Biochemist: The target is a VOC family protein from Actinomycetota: MLYYVSLNVSDIERSGSFYDAVLAPLGWRRQEDSPEVISWGMNRPALYITRSDASRPGFGKVSFPANSIPAVKASYESGLSNGGEPVAEPGAAPAHGGRSYAARLRDPDGYEVEIVSAPE

The starting minibinder is: MELPKLTKEQIEIAISILDEELKKFDEKLKDDEKVNVAVLAFDKNGNVILPIGFNPKEVTVKEVKKEIKKIKEKLKKQ

Co-folded model of the target and the binder:
């Protein structure tokens, strides 16, 4: 059974702009939107960010599916323009399967964000 | 936390991600540090593979690694 995961972020507006940029090309939209919590999903919330006064960097990985190679590229480029940092440029990603295509960013708190397109 | 029922291929992907994250913790962090941790992944069909998060206030790197290892073992038994 699916349970959502909330990312702890230090600046809700900064991270909100980043995830808007990364997720819009993937078809995700904001669902909940408050000073303390923002969520995104296609039909229902799937990713949450929660404002936290903890000063520790984020660790781990958040991996999102994309429907196409152009969507991976658009998500990556938009994320870079909205507070993200590069980790891996868009390219072939054999670790996700033979014809998979992926990019990786680091979000404003240090979480790695991966966008993956796999053939159907 | 309850993990979704996954295919063999999805389990292999999930374990690969968890192994990578454990390696990062060993290389970059001390066991007594507190960190924000999230490991979330979706498959190509949009199903959740990993829905892992930890409260950073009272959870150390050592405790996070222990829980991730438990989750890995659960996935191997699935």

Structural biologist: All structures and binding outcomes here are computed, not measured.

Biochemist: What does P51L do in the binder's second strand?

Structural biologist: The modelled interaction gets weaker. Pro51 rests against target Tyr3, while the leucine variant has no reliable placement. Proline's compact, rigid ring may suit this spot better.

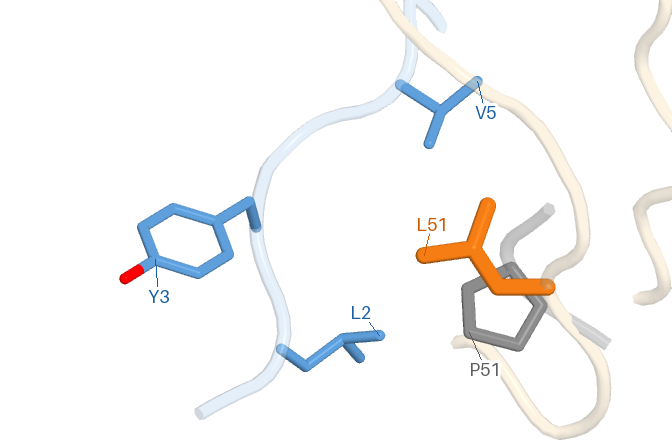
P51L near target Leu2, Tyr3 and Val5, with the old side chain gray, the new one orange and target residues blue. Only one of the repeated predictions is pictured each time, with dashes for its possible hydrogen bonds; some don't hold up in repeat predictions, and the text doesn't count them.

Biochemist: And L40V, in the first strand?

Structural biologist: Predicted affinity rises, making this the incumbent. Like leucine, valine touches target Val5 and Val62, and its backbone hydrogen-bonds to target Lys61 and Ser63. The partners are unchanged, so valine's preference for strand conformations may be what helps.

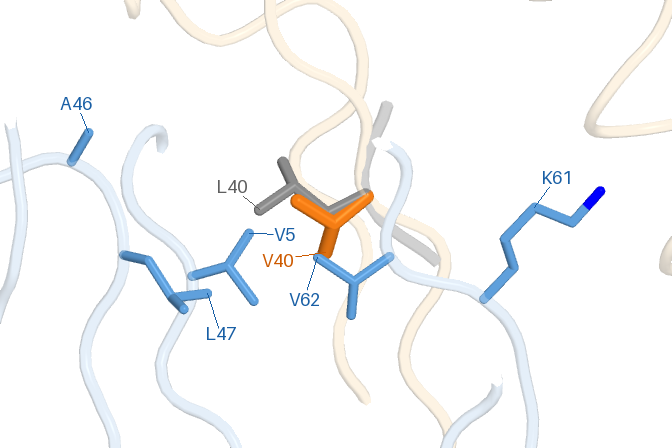
L40V among target Val5, Lys61 and Val62.

Biochemist: Suppose E20L, N36Y, V40I and F42Y come together?

Structural biologist: That is a large predicted loss. In the first helix, Leu20 gives up glutamate's salt bridges to target Lys61 and Arg104. Loop residue 36 trades its hydrogen bond to target Asn8 for packing against Asn8 and Arg56. In the first strand, Ile40 keeps valine's contacts, and Tyr42 adds a hydrogen bond to the backbone of target Ala46. The lost polar contacts are plausible causes, but no change is isolated.

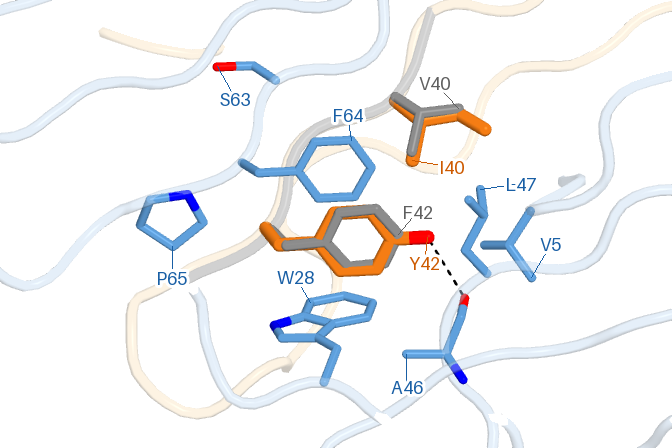
F42Y and V40I near target Val5, Trp28, Ala46 and Phe64.

Biochemist: How about K24N, L29F, N36Y and K44W?

Structural biologist: Predicted affinity falls steeply, and the binder's position becomes uncertain. In the incumbent, helical Lys24 and loop residue Leu29 touch target Phe59, Asn36 hydrogen-bonds to target Asn8, and Lys24 and Lys44 form salt bridges with target Glu112 and Glu120, respectively. Any of these changes could be responsible.

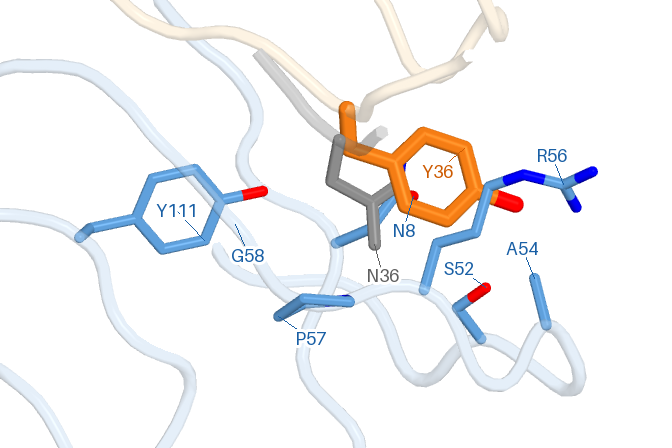
N36Y near target Asn8, Arg56 and Tyr111.

Biochemist: What about K34G, in the loop before the first strand?

Structural biologist: It is predicted to be strongly deleterious, and no dependable complex emerges. Lys34 hydrogen-bonds to target Arg56 through its backbone. Glycine could make that bond too, but its flexibility may unsettle the loop.

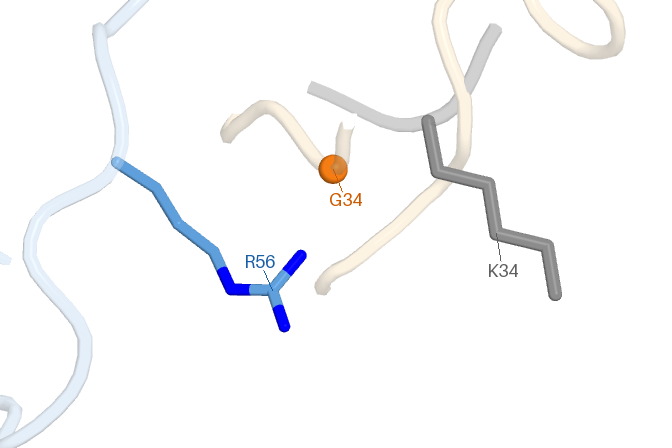
K34G beside target Arg56.

Biochemist: Does A41I alter things in the first strand?

Structural biologist: It is predicted to diminish binding. Alanine only grazes target Ser63, whereas isoleucine presses against it, and binder Lys34 now leans on target Arg56. More contact does not help, perhaps because a bulky hydrophobic group is a poor neighbour for serine.

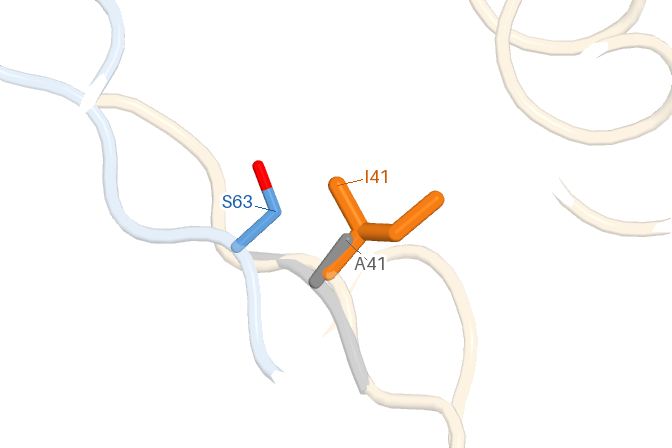
A41I beside target Ser63.

Biochemist: What happens with L3I, V39I, V40M and A41S?

Structural biologist: The modelled interaction weakens. Near the binder's N-terminus, residue 3 loses its faint contact with target Tyr3. Along the first strand, Ile39 brushes target Gly60 as well as Lys61, Met40 additionally reaches target Leu7, and Ser41 still only skims target Ser63. These small shifts do not single out a cause.

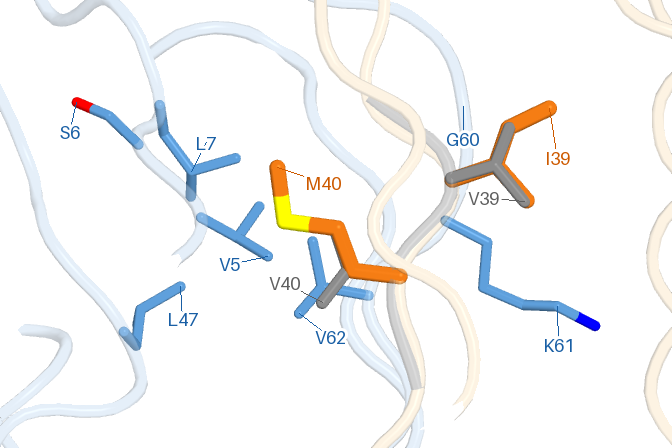
V40M and V39I near target Val5, Leu7, Gly60 and Lys61.

Biochemist: And L3M alone?

Structural biologist: Predicted affinity drops sharply. Leucine lightly touches target Tyr3, and methionine finds no lasting partner. So small a contact hardly explains so large an effect.

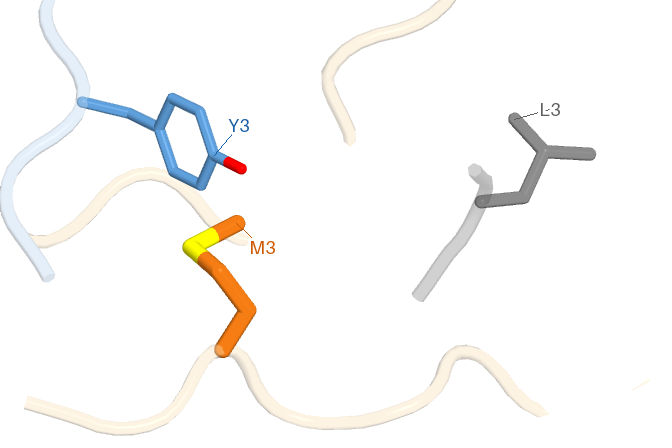
L3M near target Tyr3, with the old binder laid onto the new pose.

Biochemist: What does reversing a charge with E21K do?

Structural biologist: It brings a large predicted loss, with no trustworthy binding arrangement. Glu21, in the first helix, lies against target Gly60 and Lys61. A lysine there may be repelled by Lys61.

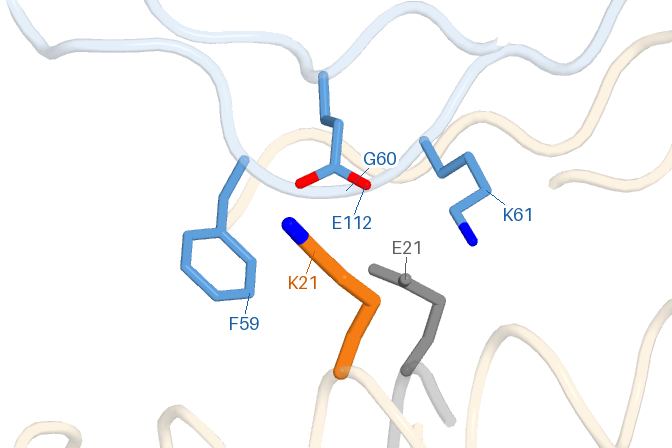
E21K near target Gly60, Lys61 and Glu112, with the variant laid onto the earlier design's pose.

Biochemist: How does F42V fare?

Structural biologist: The modelled interaction gets much weaker. Phe42 nestles among target Trp28, Ala46, Leu47 and Phe64. Valine keeps Trp28 and the backbone bond to target Ser63, and picks up target Pro65, but loses the other three. Although binder Val48 now touches Ala46, the hydrophobic patch is probably underfilled.

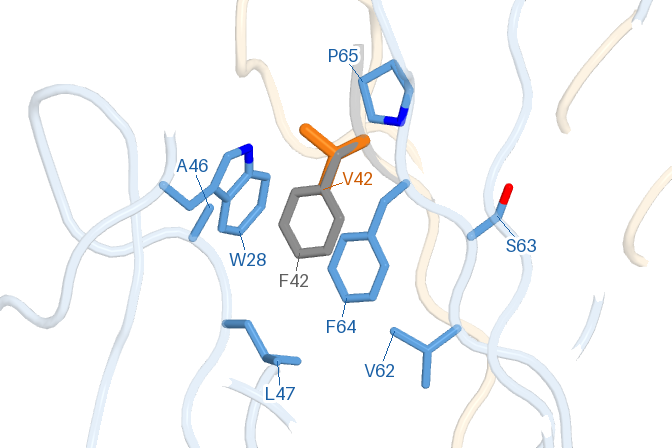
F42V among target Trp28, Ala46, Leu47, Phe64 and Pro65.

Biochemist: And F42L?

Structural biologist: It too is predicted to be strongly deleterious, and the binder cannot be placed reliably. Leucine is hydrophobic and larger than valine, so the patch around target Trp28 and Phe64 seems to need a broad, flat ring.

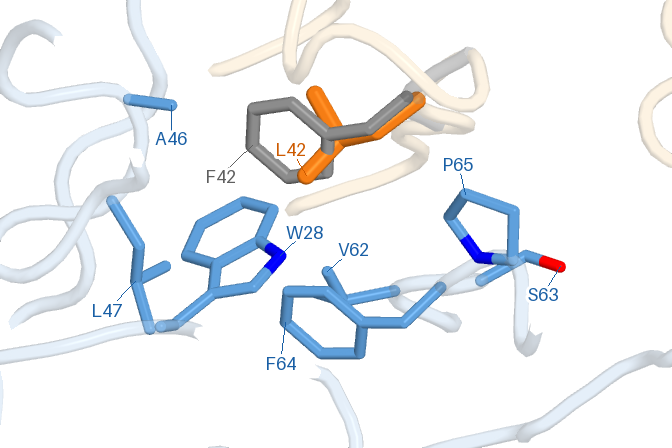
F42L among target Trp28, Ala46, Leu47 and Phe64.

Biochemist: Back in the loop, what about K34I?

Structural biologist: Predicted affinity falls, though less than with glycine. Isoleucine lies against target Arg56, but the backbone hydrogen bond is gone. Both replacements may disturb a loop shape that lysine supports.

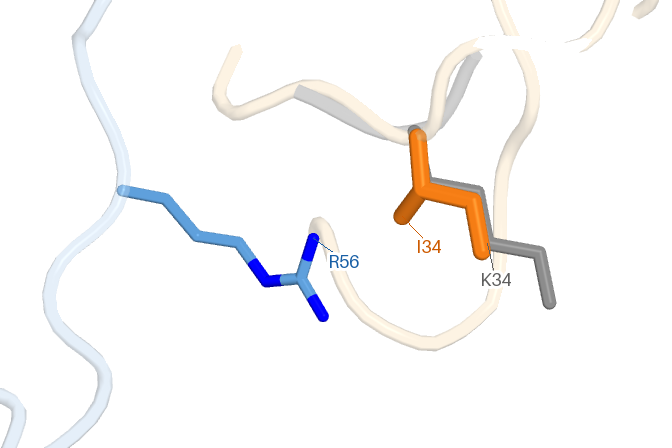
K34I beside target Arg56.

Biochemist: What comes of I52M, in the second strand?

Structural biologist: It is predicted to diminish binding greatly. Isoleucine just reaches target Val5, and methionine makes no persistent contact. That explains little, though losing a beta-branched residue might loosen the strand.

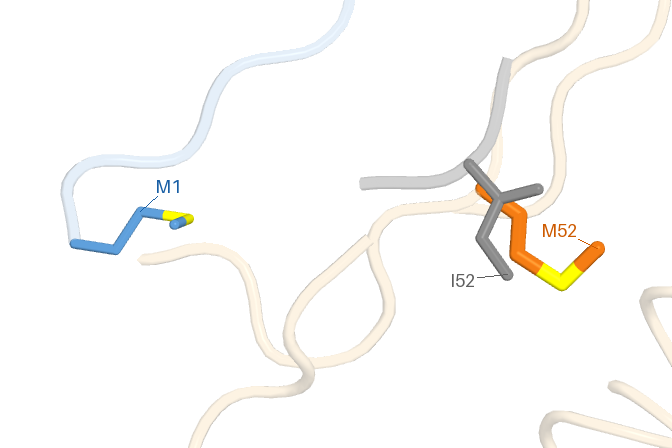
I52M near target Met1.

Biochemist: What about E12K, N55D, K57E and V59A together?

Structural biologist: They give a predicted gain, and all four pass into the new incumbent. In the loop after the second strand, Asp55 hydrogen-bonds to target Asn8, where asparagine had no stable contact. Positions 57 and 59 in that loop and 12 in the first helix stay clear of the target. Binder Asn36 gains a backbone bond to target Pro57 and contact with Tyr111, binder Pro56 meets target Arg56, and binder Glu20 no longer sits near the like-charged target Glu112. Asp55 may contribute, but the credit belongs to the group.

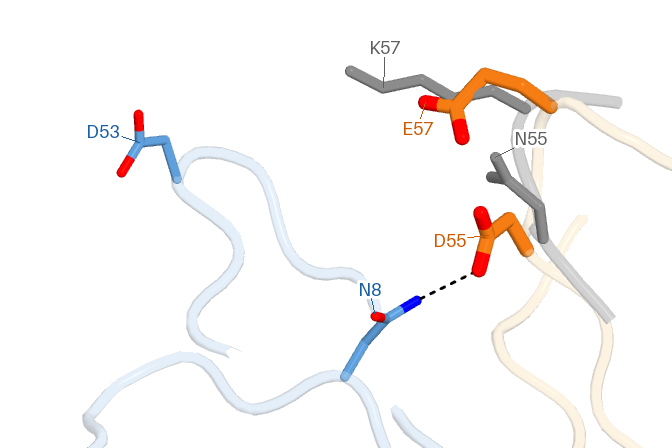
N55D and K57E near target Asn8 and Asp53.

Biochemist: And F25H, in the first helix?

Structural biologist: The modelled interaction becomes far weaker, with no convincing docked arrangement. Phe25 sits against target Phe59, and the smaller, more polar histidine probably covers that hydrophobic ring poorly.

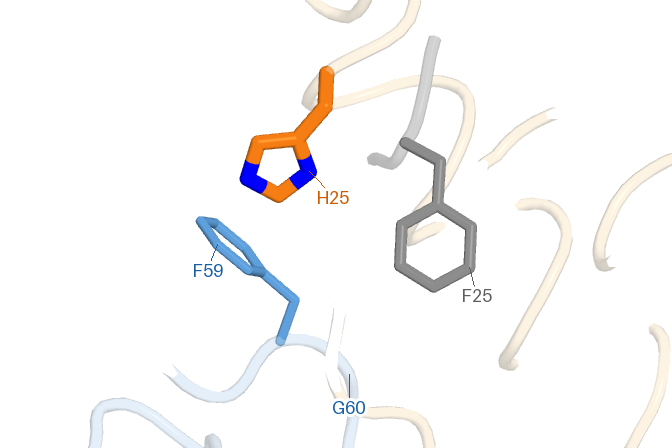
F25H near target Phe59 and Gly60, with the variant laid onto the earlier design's pose.

Biochemist: What does G53S do in the second strand?

Structural biologist: It is predicted to boost binding, so it joins the incumbent. Glycine hardly reaches target Val5, whereas serine hydrogen-bonds to the backbone of target Ser6. Binder Val48 also gains contact with target Tyr4. The new bond, and perhaps a stiffer strand, seem to outweigh binder Glu20 returning close to target Glu112.

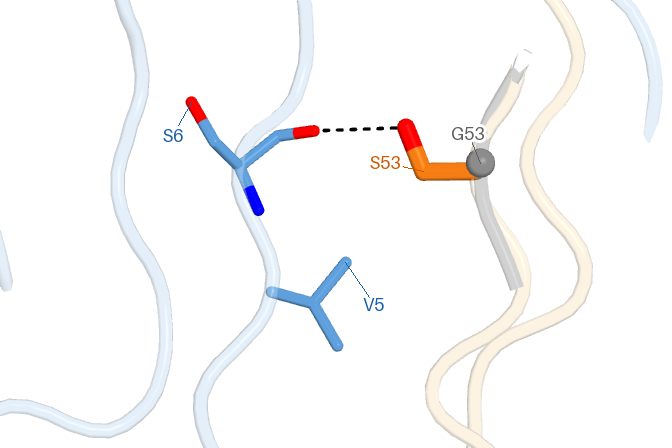
G53S beside target Val5 and Ser6.

Biochemist: How does F42Y do by itself?

Structural biologist: It is predicted to be roughly neutral, so Phe42 stays. Tyrosine keeps target Trp28, Ala46 and Phe64 and hydrogen-bonds to the Ala46 backbone, but loses Leu47. Binder Val35, Val48 and Ser53 also lose their contacts with target Phe59, Tyr4 and Ser6, respectively. The preserved aromatic ring probably explains why it is tolerated where valine and leucine are not.

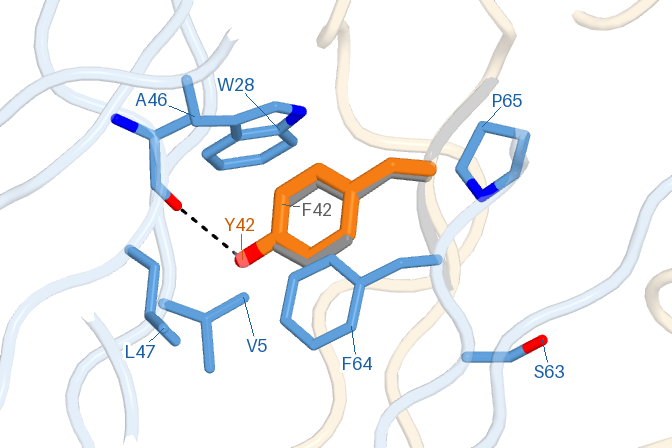
F42Y among target Trp28, Ala46, Leu47 and Phe64.

Biochemist: Which design comes out best overall?

Structural biologist: The one carrying E12K, L40V, G53S, N55D, K57E and V59A. Its interface is modelled with confidence, and its predicted binding is far stronger than the starting design's.

Its sequence is: MELPKLTKEQIKIAISILDEELKKFDEKLKDDEKVNVAVVAFDKNGNVILPISFDPEEATVKEVKKEIKKIKEKLKKQ

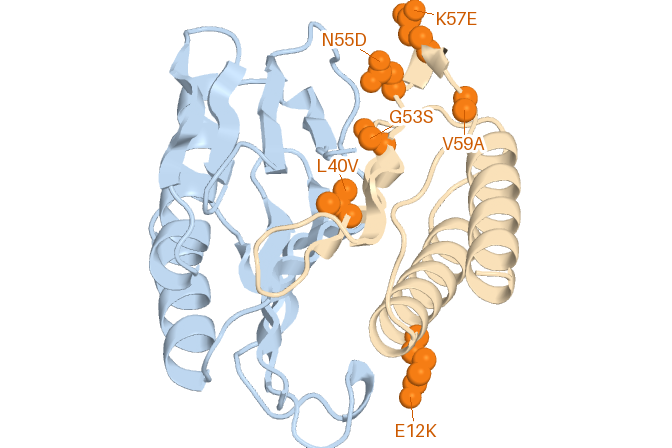
The final complex, with the target pale blue, the binder pale orange and side chains that differ from the start as orange spheres.

Biochemist: So what does this target want from a binder?

Structural biologist: The predictions favor a strand whose backbone, at binder positions 38, 40 and 42, pairs with target Phe59, Lys61 and Ser63. They prefer valine to leucine at 40, alanine to isoleucine at 41, and an aromatic ring at 42 against target Trp28 and Phe64. Target Phe59 is best covered by hydrophobic groups, notably binder Phe25, with Leu29 and Val35 alongside.

Polar contacts surround this core. Binder Ser53 bonds to the backbone of target Ser6. Binder Asn36 and Asp55 bond to target Asn8, Glu20 pairs with target Lys61 and Arg104, and Lys24 with target Glu112, although none of those four positions is varied alone.

The predictions disfavor valine or leucine at binder position 42, histidine at 25, lysine at 21, and glycine or isoleucine at 34. They also favor keeping binder Leu3, Pro51 and Ile52, despite their modest contact with the target.